# An antibody Fv against an AsnC/Lrp ligand-binding domain

Target sequence: MEKSSVTYAPPEAAFIMINCEMGYELSVEEELRNITGITEIERTIGNYDIVAKVEVQSVKTLRDIITFKIRRIKEVRSTTTLMCIDSTLPMIAQ

Starting antibody Fv: VH: QVQLQETGGGLVQPGASMKLSCKASGFTDTDYIIYWVRQRPGQGLEWVAWILMYSSSTDYNDKVKGRATITRDTSSNTAYLQMSSLTSEDTAVYYCARLRNGLDYWGQGTTVTVSS VL: DIVLTQTPLTLPVSPGQRATISCRASQSVSDDLGDYLQWYQQKPGQPPKLLVYWATNLYSGVPARFSGSGSGTDFTLTIHPVEPEDFATYFCQQDLFPSITFGGGTKLEIK

Predicted complex (target, then binder):
Amino acid sequence: MEKSSVTYAPPEAAFIMINCEMGYELSVEEELRNITGITEIERTIGNYDIVAKVEVQSVKTLRDIITFKIRRIKEVRSTTTLMCIDSTLPMIAQ
Amino acid sequence: QVQLQETGGGLVQPGASMKLSCKASGFTDTDYIIYWVRQRPGQGLEWVAWILMYSSSTDYNDKVKGRATITRDTSSNTAYLQMSSLTSEDTAVYYCARLRNGLDYWGQGTTVTVSS
Amino acid sequence: DIVLTQTPLTLPVSPGQRATISCRASQSVSDDLGDYLQWYQQKPGQPPKLLVYWATNLYSGVPARFSGSGSGTDFTLTIHPVEPEDFATYFCQQDLFPSITFGGGTKLEIK
Repeated sequence: MEKSSVTYAPPEAAFIMINCEMGYELSVEEELRNITGITEIERTIGNYDIVAKVEVQSVKTLRDIITFKIRRIKEVRSTTTLMCIDSTLPMIAQ
Repeated sequence: QVQLQETGGGLVQPGASMKLSCKASGFTDTDYIIYWVRQRPGQGLEWVAWILMYSSSTDYNDKVKGRATITRDTSSNTAYLQMSSLTSEDTAVYYCARLRNGLDYWGQGTTVTVSS
Repeated sequence: DIVLTQTPLTLPVSPGQRATISCRASQSVSDDLGDYLQWYQQKPGQPPKLLVYWATNLYSGVPARFSGSGSGTDFTLTIHPVEPEDFATYFCQQDLFPSITFGGGTKLEIK
């Protein structure tokens, strides 16, 4: 049995600001709904097309979702991550 | 100790197919990501495909999409890259590498040469 | 695709001196989670070897004479002092997107 010092870590939370290829906002939103860990999705007006909230147990899981689940979506042009201030860990964990 | 070993390279004819293997040893489970990265003679490094070993999610460079398939066998800790319709532009050293904090483990590479 | 442009293409230095290699990204490769920029060393006939991850973190077993710095679009790998075994080609690489890209390389040569 792999013995790590596992303790219940507070949830990590971040808002992911997403820009899409023009005309693909609805299809991107549909793909986002299939991603475990995304708890809120809103279409927006202004500098970003979609804002998604991600809530997960670790920064590693957060990075994996952002890079390999969100950014893999073909019509996602860019994402910007804003860490939630209510997180109990710094953005870069010890 | 994590180690990666590629096999399956060689000389192939244009239009043929190939299947490369990337065997991982020293891993505890499927919680890792494998990239295939190639290096053409005299050129830089270029990703070909990746697979999340824990979920089999995959993606491909547009240059190979439609003629490449990446798969895994969790029982042998092996990732496979199959490519068809090979051209001289596919001639390269093919590496498999693990992505975690950067590409921290690389195999020694296997050379694929596509010649007429 | 995020283009990484390395300068110089060739860097002649003498052992004992400082080498500085630059990588410029066509768009920011940084966010609140960190800097998605790595450095690798490659010698002929060998795979690349990870030196620095997330711009500034020295990979395990890499000598302290290597260091990375920068954020956003501009990154630097510094080698001080340069040792004879450091003559090799160096690549930067980004993984902000899973469509990862590499710089064209900088060949560190003996002066």

The target is an AsnC/Lrp ligand-binding domain-containing transcription regulator from Nitrososphaerota. The site centres on a helix carrying Arg63, Thr67, Phe68 and Arg71, with Arg72 in the following loop and Thr81 and Met83 on a nearby strand. Initially, the heavy chain gathers around Phe68, while the light chain covers Arg63, Arg71 and the strand.

Antibody residues carry H: or L: for heavy or light and are numbered sequentially along each chain. Unprefixed residues are the target's. Each candidate is made from, and compared with, the best design so far, called the parent. All structures and binding effects here are computed, not measured.

## The light-chain loops

The short version for H:Asp31 to Thr, L:Leu33 to Val and L:Phe97 to Asp: much worse predicted binding. The model cannot place this candidate reliably. In the parent, L:Leu33 nestles against Leu62, Arg63, Thr81 and Met83, L:Phe97 lies against Arg71, and H:Asp31 only grazes Lys60. Shortening the leucine and removing the ring could both cost hydrophobic contact, but their effects can't be separated.

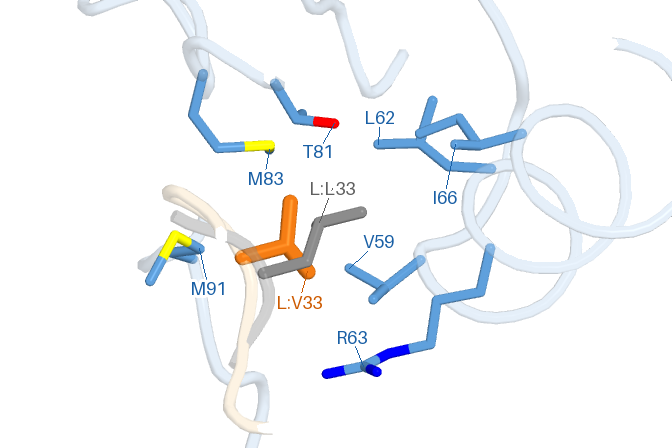
L:Leu33 to Val on the parent's pose near Leu62, Arg63, Thr81 and Met83, with the old side chain gray, the new one orange and target residues blue. Dashes in these pictures mark polar contacts in a single prediction; some don't hold up in repeat predictions, and the text doesn't count them.

Quick pass on H:Tyr35 to Ser, L:Asp31 to Ser and L:Asp32 to Ser: they seem to hurt predicted binding badly. Again, no reliable pose emerges. The parent has H:Tyr35 against Phe68, L:Asp31 in a salt bridge with Arg71, and L:Asp32 against Thr81 and Leu82. Small, neutral serines can replace neither the ring nor the charges.

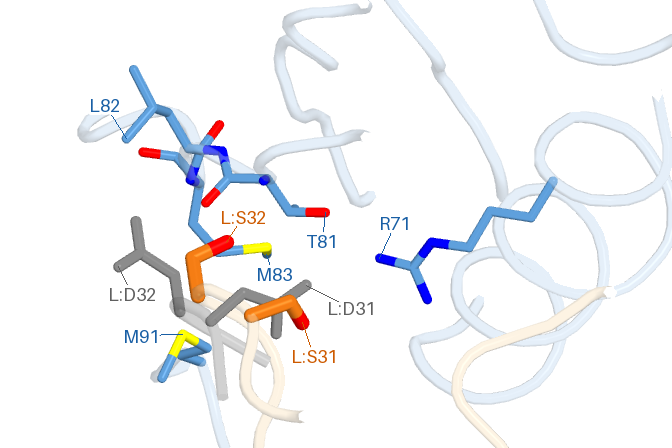
L:Asp31 to Ser and L:Asp32 to Ser on the parent's pose, near Arg71, Thr81 and Leu82.

The candidate with L:Val29 to Asn, L:Asp32 to Glu and L:Phe97 to Tyr is expected to bind more avidly than the parent, and replaces it. L:Tyr97 keeps the ring against Arg71, reaches Ser78 and hydrogen-bonds to the Thr79 backbone, a plausible use of its added hydroxyl. L:Glu32 retains Thr81 but not Leu82, and neither residue at L:29 makes steady contact.

The pose also shifts. H:Tyr35 and H:Trp50 leave Phe68, H:Tyr35 now hydrogen-bonds to Arg72, and H:Ile33 gains contact with that arginine while H:Thr58 loses its backbone bond to it. With so much moving, no single mutation gets the credit.

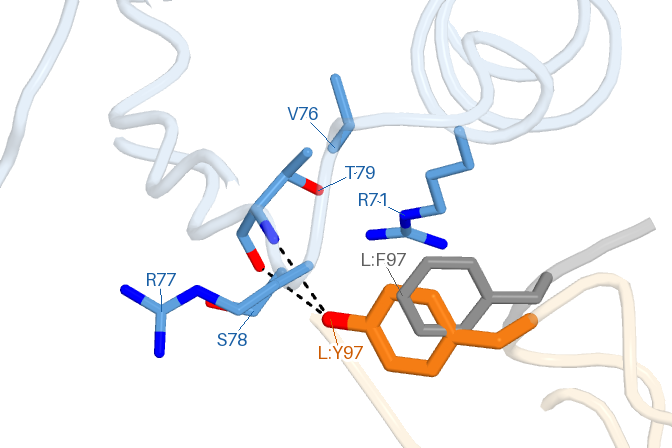
L:Phe97 to Tyr beside Arg71, Ser78 and Thr79.

With L:Trp54 to Gln, the modelled binder holds the target more firmly, so this becomes the parent. Both side chains rest against Arg63, and the only other change is that L:Glu32 loses contact with Thr81. The contacts don't explain the gain, though a smaller, polar side chain may sit more comfortably beside a charged arginine.

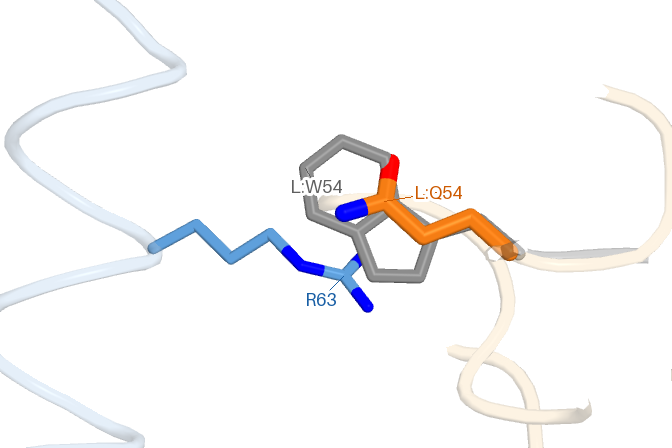
L:Trp54 to Gln beside Arg63.

## Around Phe68, Arg71 and Arg72

According to the structural model, combining H:Leu52 to Gln, H:Leu99 to Glu and L:Pro98 to Gly increases binding, and all three carry forward. H:Glu99 keeps the leucine's contact with Phe68 and adds a salt bridge to Arg72. This suits glutamate, with its nonpolar stem and charged tip. H:Gln52 hydrogen-bonds to the Arg72 backbone, where leucine had no steady partner. L:Gly98 gives up most of proline's contact with Arg71 and Arg72.

Elsewhere, H:Tyr54 meets Lys69, H:Ser57 hydrogen-bonds to Glu31 and H:Asp59 reaches Lys74. L:Leu33 leaves Leu62 and Met83, and H:Tyr35 lies less closely against Arg72. Better polar pairing around Arg72 is a reasonable explanation, but the mutations are only tested together.

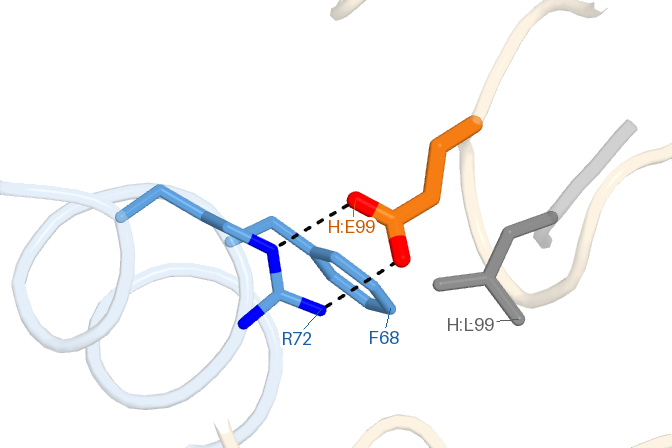
H:Leu99 to Glu beside Phe68 and Arg72.

The complex with the L:Leu96 to Phe variant is predicted to be less tight than the parent's, so leucine stays. Leucine only brushes Arg71 and Arg72, whereas the ring settles against Arg71, and L:Leu33 regains Met83. However, H:Asn101 loses its hydrogen bond to Asp64. Extra bulk here may disturb the fit elsewhere.

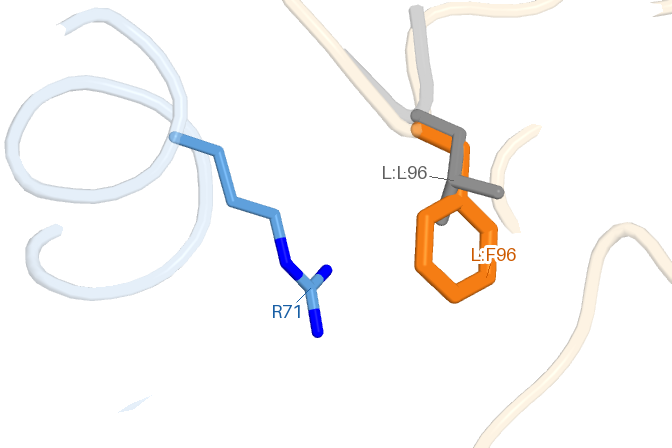
L:Leu96 to Phe beside Arg71.

The short version for H:Asp31 to Glu, H:Tyr35 to His and L:Tyr36 to Ala: far weaker predicted binding, with no dependable pose. In this parent, H:Asp31 forms a salt bridge with Lys69 and H:Tyr35 hydrogen-bonds to Arg72. L:Tyr36 lies along Arg63 and Thr67 while hydrogen-bonding to Arg71. Alanine can't span that surface, and the heavy-chain mutations alter the reach of polar groups, so any of them could contribute.

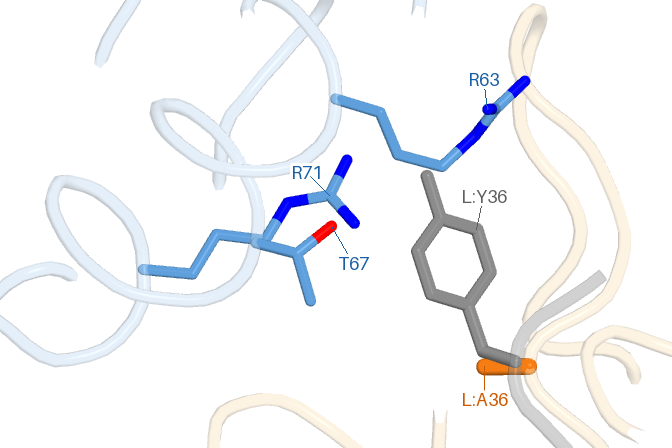
L:Tyr36 to Ala near Arg63, Thr67 and Arg71.

Quick pass on L:Asp31 to Leu: it seems to hurt binding severely in the prediction. This mutation alone leaves the model unable to settle on a pose. Leucine is roughly aspartate's shape but has no charge to pair with Arg71, which suggests that the salt bridge is an anchor. The earlier candidate with serine here fits that reading.

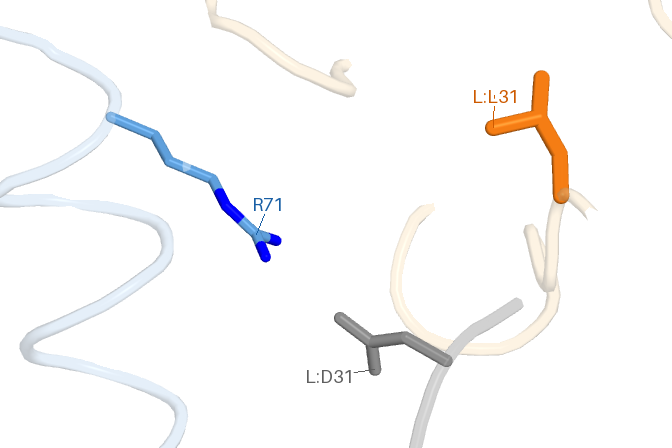
L:Asp31 to Leu on the parent's pose, beside Arg71.

The candidate with H:Ile33 to Leu, H:Ser57 to Arg and L:Leu96 to Lys is expected to bind far less avidly than the parent. Locally, it looks fine. H:Leu33 keeps Phe68 and Arg72, H:Arg57 turns the hydrogen bond with Glu31 into a salt bridge and touches Ile73, and L:Lys96 makes a backbone hydrogen bond to Arg71. But H:Asn101 loses Asp64 and Phe68, and H:Asp59 loses Lys74. Those losses, along with added positive charge facing a basic site, may outweigh the gains.

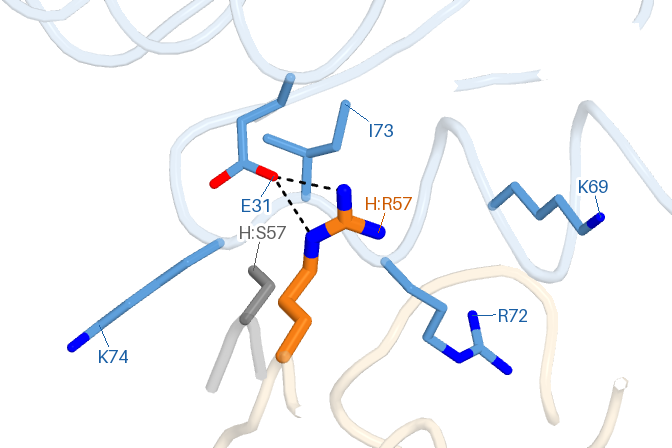
H:Ser57 to Arg near Glu31, Ile73 and Lys74.

## Along the helix and neighbouring strand

With L:Glu32 to Leu, L:Tyr36 to Leu and L:Tyr97 to Lys, the modelled binder holds the target much less firmly and has no trustworthy pose. In the parent, L:Glu32 again touches Thr81, and L:Tyr97 links Arg71, Arg72, Ser78 and Thr79. Leucine at L:36 can't supply tyrosine's hydrogen bond to Arg71. The candidate also removes an acid and puts lysine beside the arginines, which probably worsens the charge match.

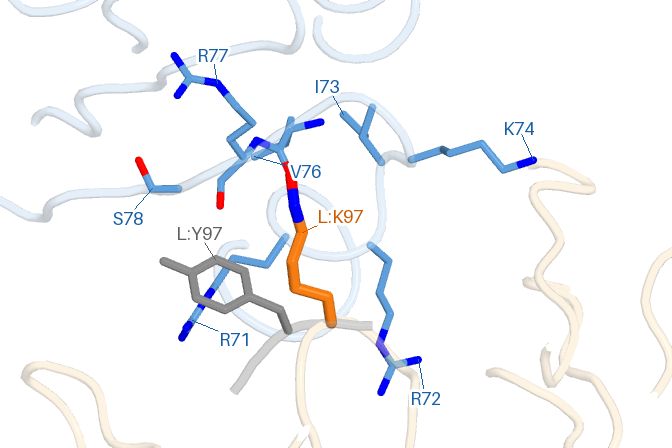
L:Tyr97 to Lys near Arg71, Arg72 and Ser78.

According to the structural model, combining L:Asp35 to Ser, L:Tyr36 to Leu and L:Gly98 to Ala decreases binding. L:Leu36 still covers Arg63 and Thr67 but loses the hydrogen bond to Arg71. L:Ser35 lacks aspartate's backbone bond to Arg63, and L:Ala98, like glycine, only skims Arg71 and Arg72. H:Asn101 leaves Asp64 and Phe68, and H:Asp59 leaves Lys74. New contacts, including a salt bridge from L:Asp31 to Arg63, apparently don't compensate.

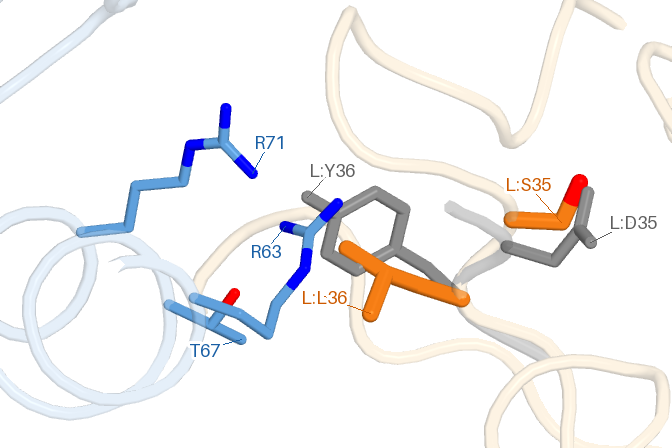
L:Tyr36 to Leu and L:Asp35 to Ser near Arg63, Thr67 and Arg71.

The complex with H:Gly102 to Ile, L:Tyr36 to Asp and L:Gln54 to Phe is predicted to be far looser than the parent's. L:Asp36 makes no steady contact despite the nearby arginines, so charge seems a poor substitute for tyrosine's reach. L:Phe54 still touches Arg63, while H:Ile102 loses glycine's slight contact with Phe68. L:Asp95 gains a salt bridge to Arg72, but CDR-H2 lets go of Glu31, Lys69 and Lys74.

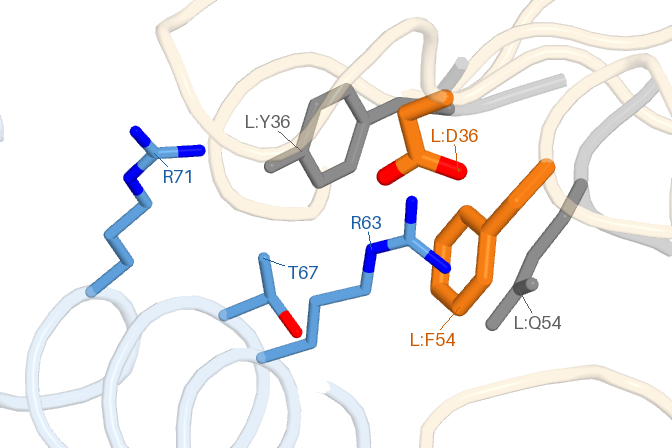
L:Tyr36 to Asp and L:Gln54 to Phe near Arg63, Thr67 and Arg71.

## The loops around Arg72 and Arg63

The short version for H:Ser57 to Ile, L:Tyr97 to Ser and L:Ile100 to Pro: much worse predicted binding. No convincing placement is found. Isoleucine can't make H:Ser57's side-chain hydrogen bond to Glu31, and serine at L:97 keeps a hydroxyl without the ring that carries it toward Thr79. L:Ile100 hardly meets Arg72, but proline could reshape its loop.

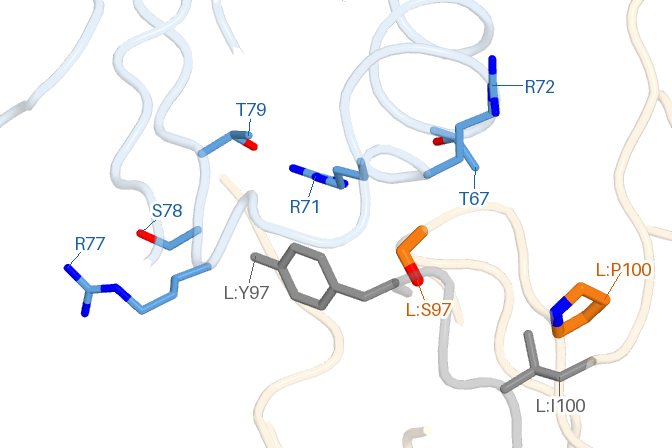
L:Tyr97 to Ser and L:Ile100 to Pro near Arg71, Arg72, Ser78 and Thr79.

Quick pass on H:Asp31 to Asn, H:Ile33 to Phe and L:Tyr97 to Leu: predicted binding seems to suffer greatly. The pose is again uncertain. Asparagine removes the charge paired with Lys69, phenylalanine may crowd Phe68 and Arg72, and leucine lacks tyrosine's ring and hydroxyl. Every nonaromatic replacement at L:97 accompanies a large predicted loss, though always alongside other mutations.

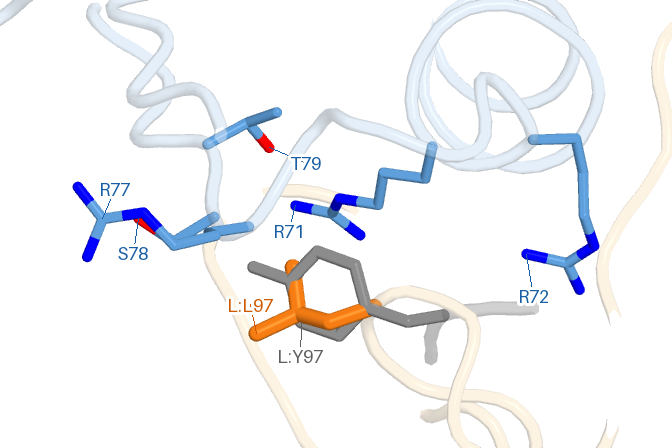
L:Tyr97 to Leu on the parent's pose, near Arg71, Ser78 and Thr79.

The candidate with H:Ile33 to Val, H:Gln52 to Glu and H:Asn101 to Lys is expected to bind much less avidly than the parent. It adopts a different pose. H:Asn101 had hydrogen-bonded to Arg63 and Asp64 and touched Phe68; lysine instead bonds to the backbone of Arg71, Ile73 and Val76 and touches Lys74. H:Val33 moves from Phe68 and Arg72 to Thr67, and H:Glu52 swaps the Arg72 backbone for a salt bridge with Arg71. These contacts replace the parent's arrangement and apparently don't make up for it.

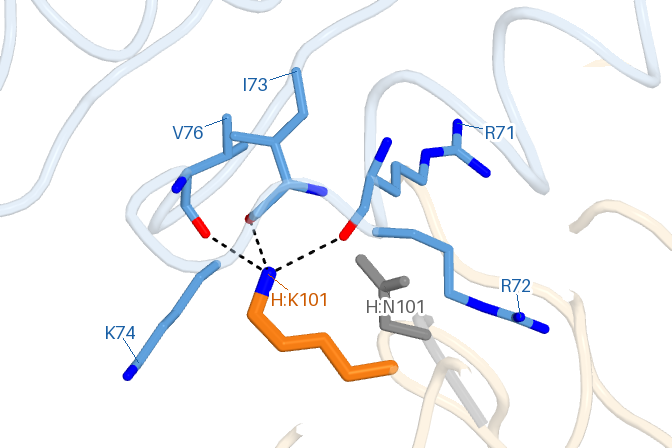
H:Asn101 to Lys, with the parent laid onto the new pose, near Arg71, Ile73, Lys74 and Val76.

With L:Asp35 to Asn, the modelled binder holds the target about as firmly, and the parent stays. Both residues make a backbone hydrogen bond to Arg63, so the charge looks dispensable here. That doesn't mean any side chain will do, since the candidate containing serine lost this bond.

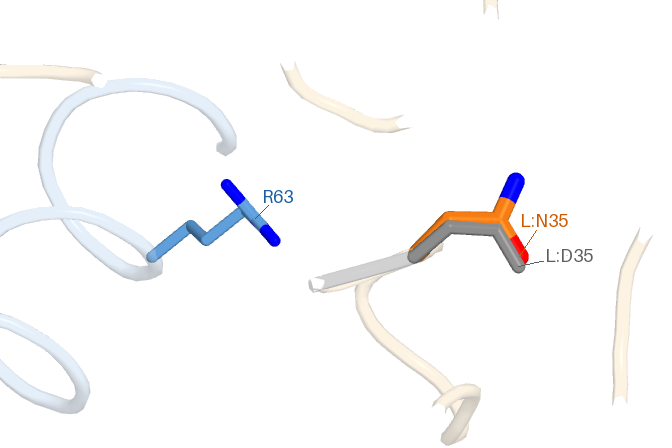
L:Asp35 to Asn beside Arg63.

According to the structural model, combining H:Thr58 to Ile, L:Leu96 to Phe and L:Gly98 to Phe sharply decreases binding, and no credible pose remains. The original residues make only glancing contact, H:Thr58 with Lys74 and the other two with Arg71 and Arg72. L:Phe96 is already unfavourable alone, and a second ring replacing glycine may crowd the arginines or distort CDR-L3.

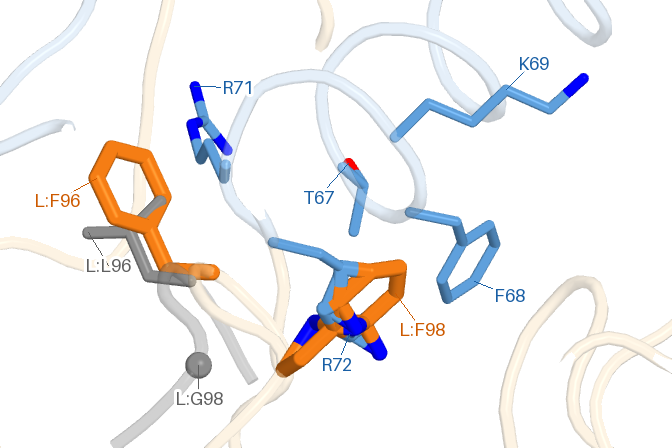
L:Gly98 to Phe and L:Leu96 to Phe near Phe68, Arg71 and Arg72.

## The whole interface

The best design carries H:Gln52, H:Glu99, L:Asn29, L:Glu32, L:Gln54, L:Tyr97 and L:Gly98. It is predicted to bind far better than the starting Fv, with a confidently modelled interface.

Final sequence: VH: QVQLQETGGGLVQPGASMKLSCKASGFTDTDYIIYWVRQRPGQGLEWVAWIQMYSSSTDYNDKVKGRATITRDTSSNTAYLQMSSLTSEDTAVYYCARERNGLDYWGQGTTVTVSS VL: DIVLTQTPLTLPVSPGQRATISCRASQSNSDELGDYLQWYQQKPGQPPKLLVYQATNLYSGVPARFSGSGSGTDFTLTIHPVEPEDFATYFCQQDLYGSITFGGGTKLEIK

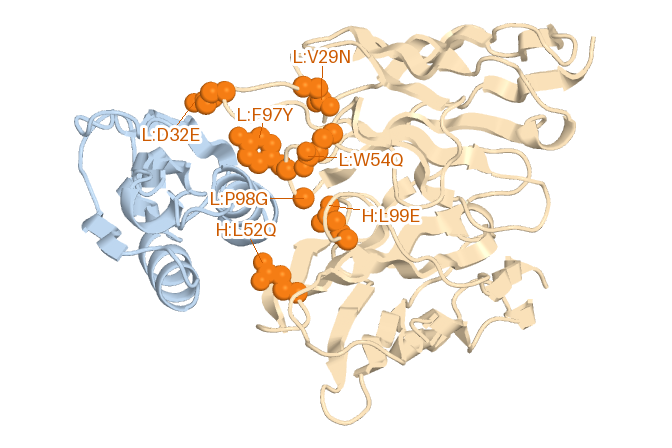
The final complex, with the target pale blue, the binder pale orange and side chains that differ from the start as orange spheres.

The predictions favor acidic and polar partners for this basic site. The clearest case is L:Asp31 opposite Arg71. Mutations tested in groups also support H:Glu99, H:Gln52 and H:Tyr35 around Arg72, and H:Asp31 opposite Lys69. Beside Arg63, glutamine is preferred to tryptophan at L:54, while L:35 accepts aspartate or asparagine.

They also favor tyrosines at L:36 and L:97, where a ring can cover surface while a hydroxyl reaches a partner. Keep a medium-sized hydrophobic residue such as H:Ile33 against Phe68, and keep H:Asn101 on the helix, since several weaker candidates lose its bond to Asp64.

Avoid neutralising L:Asp31 or enlarging L:Leu96 to phenylalanine. With less certainty, avoid bulk at L:98 and new lysines or arginines facing the site. A new salt bridge alone doesn't ensure better predicted binding, so check what the rest of the interface gives up to make it.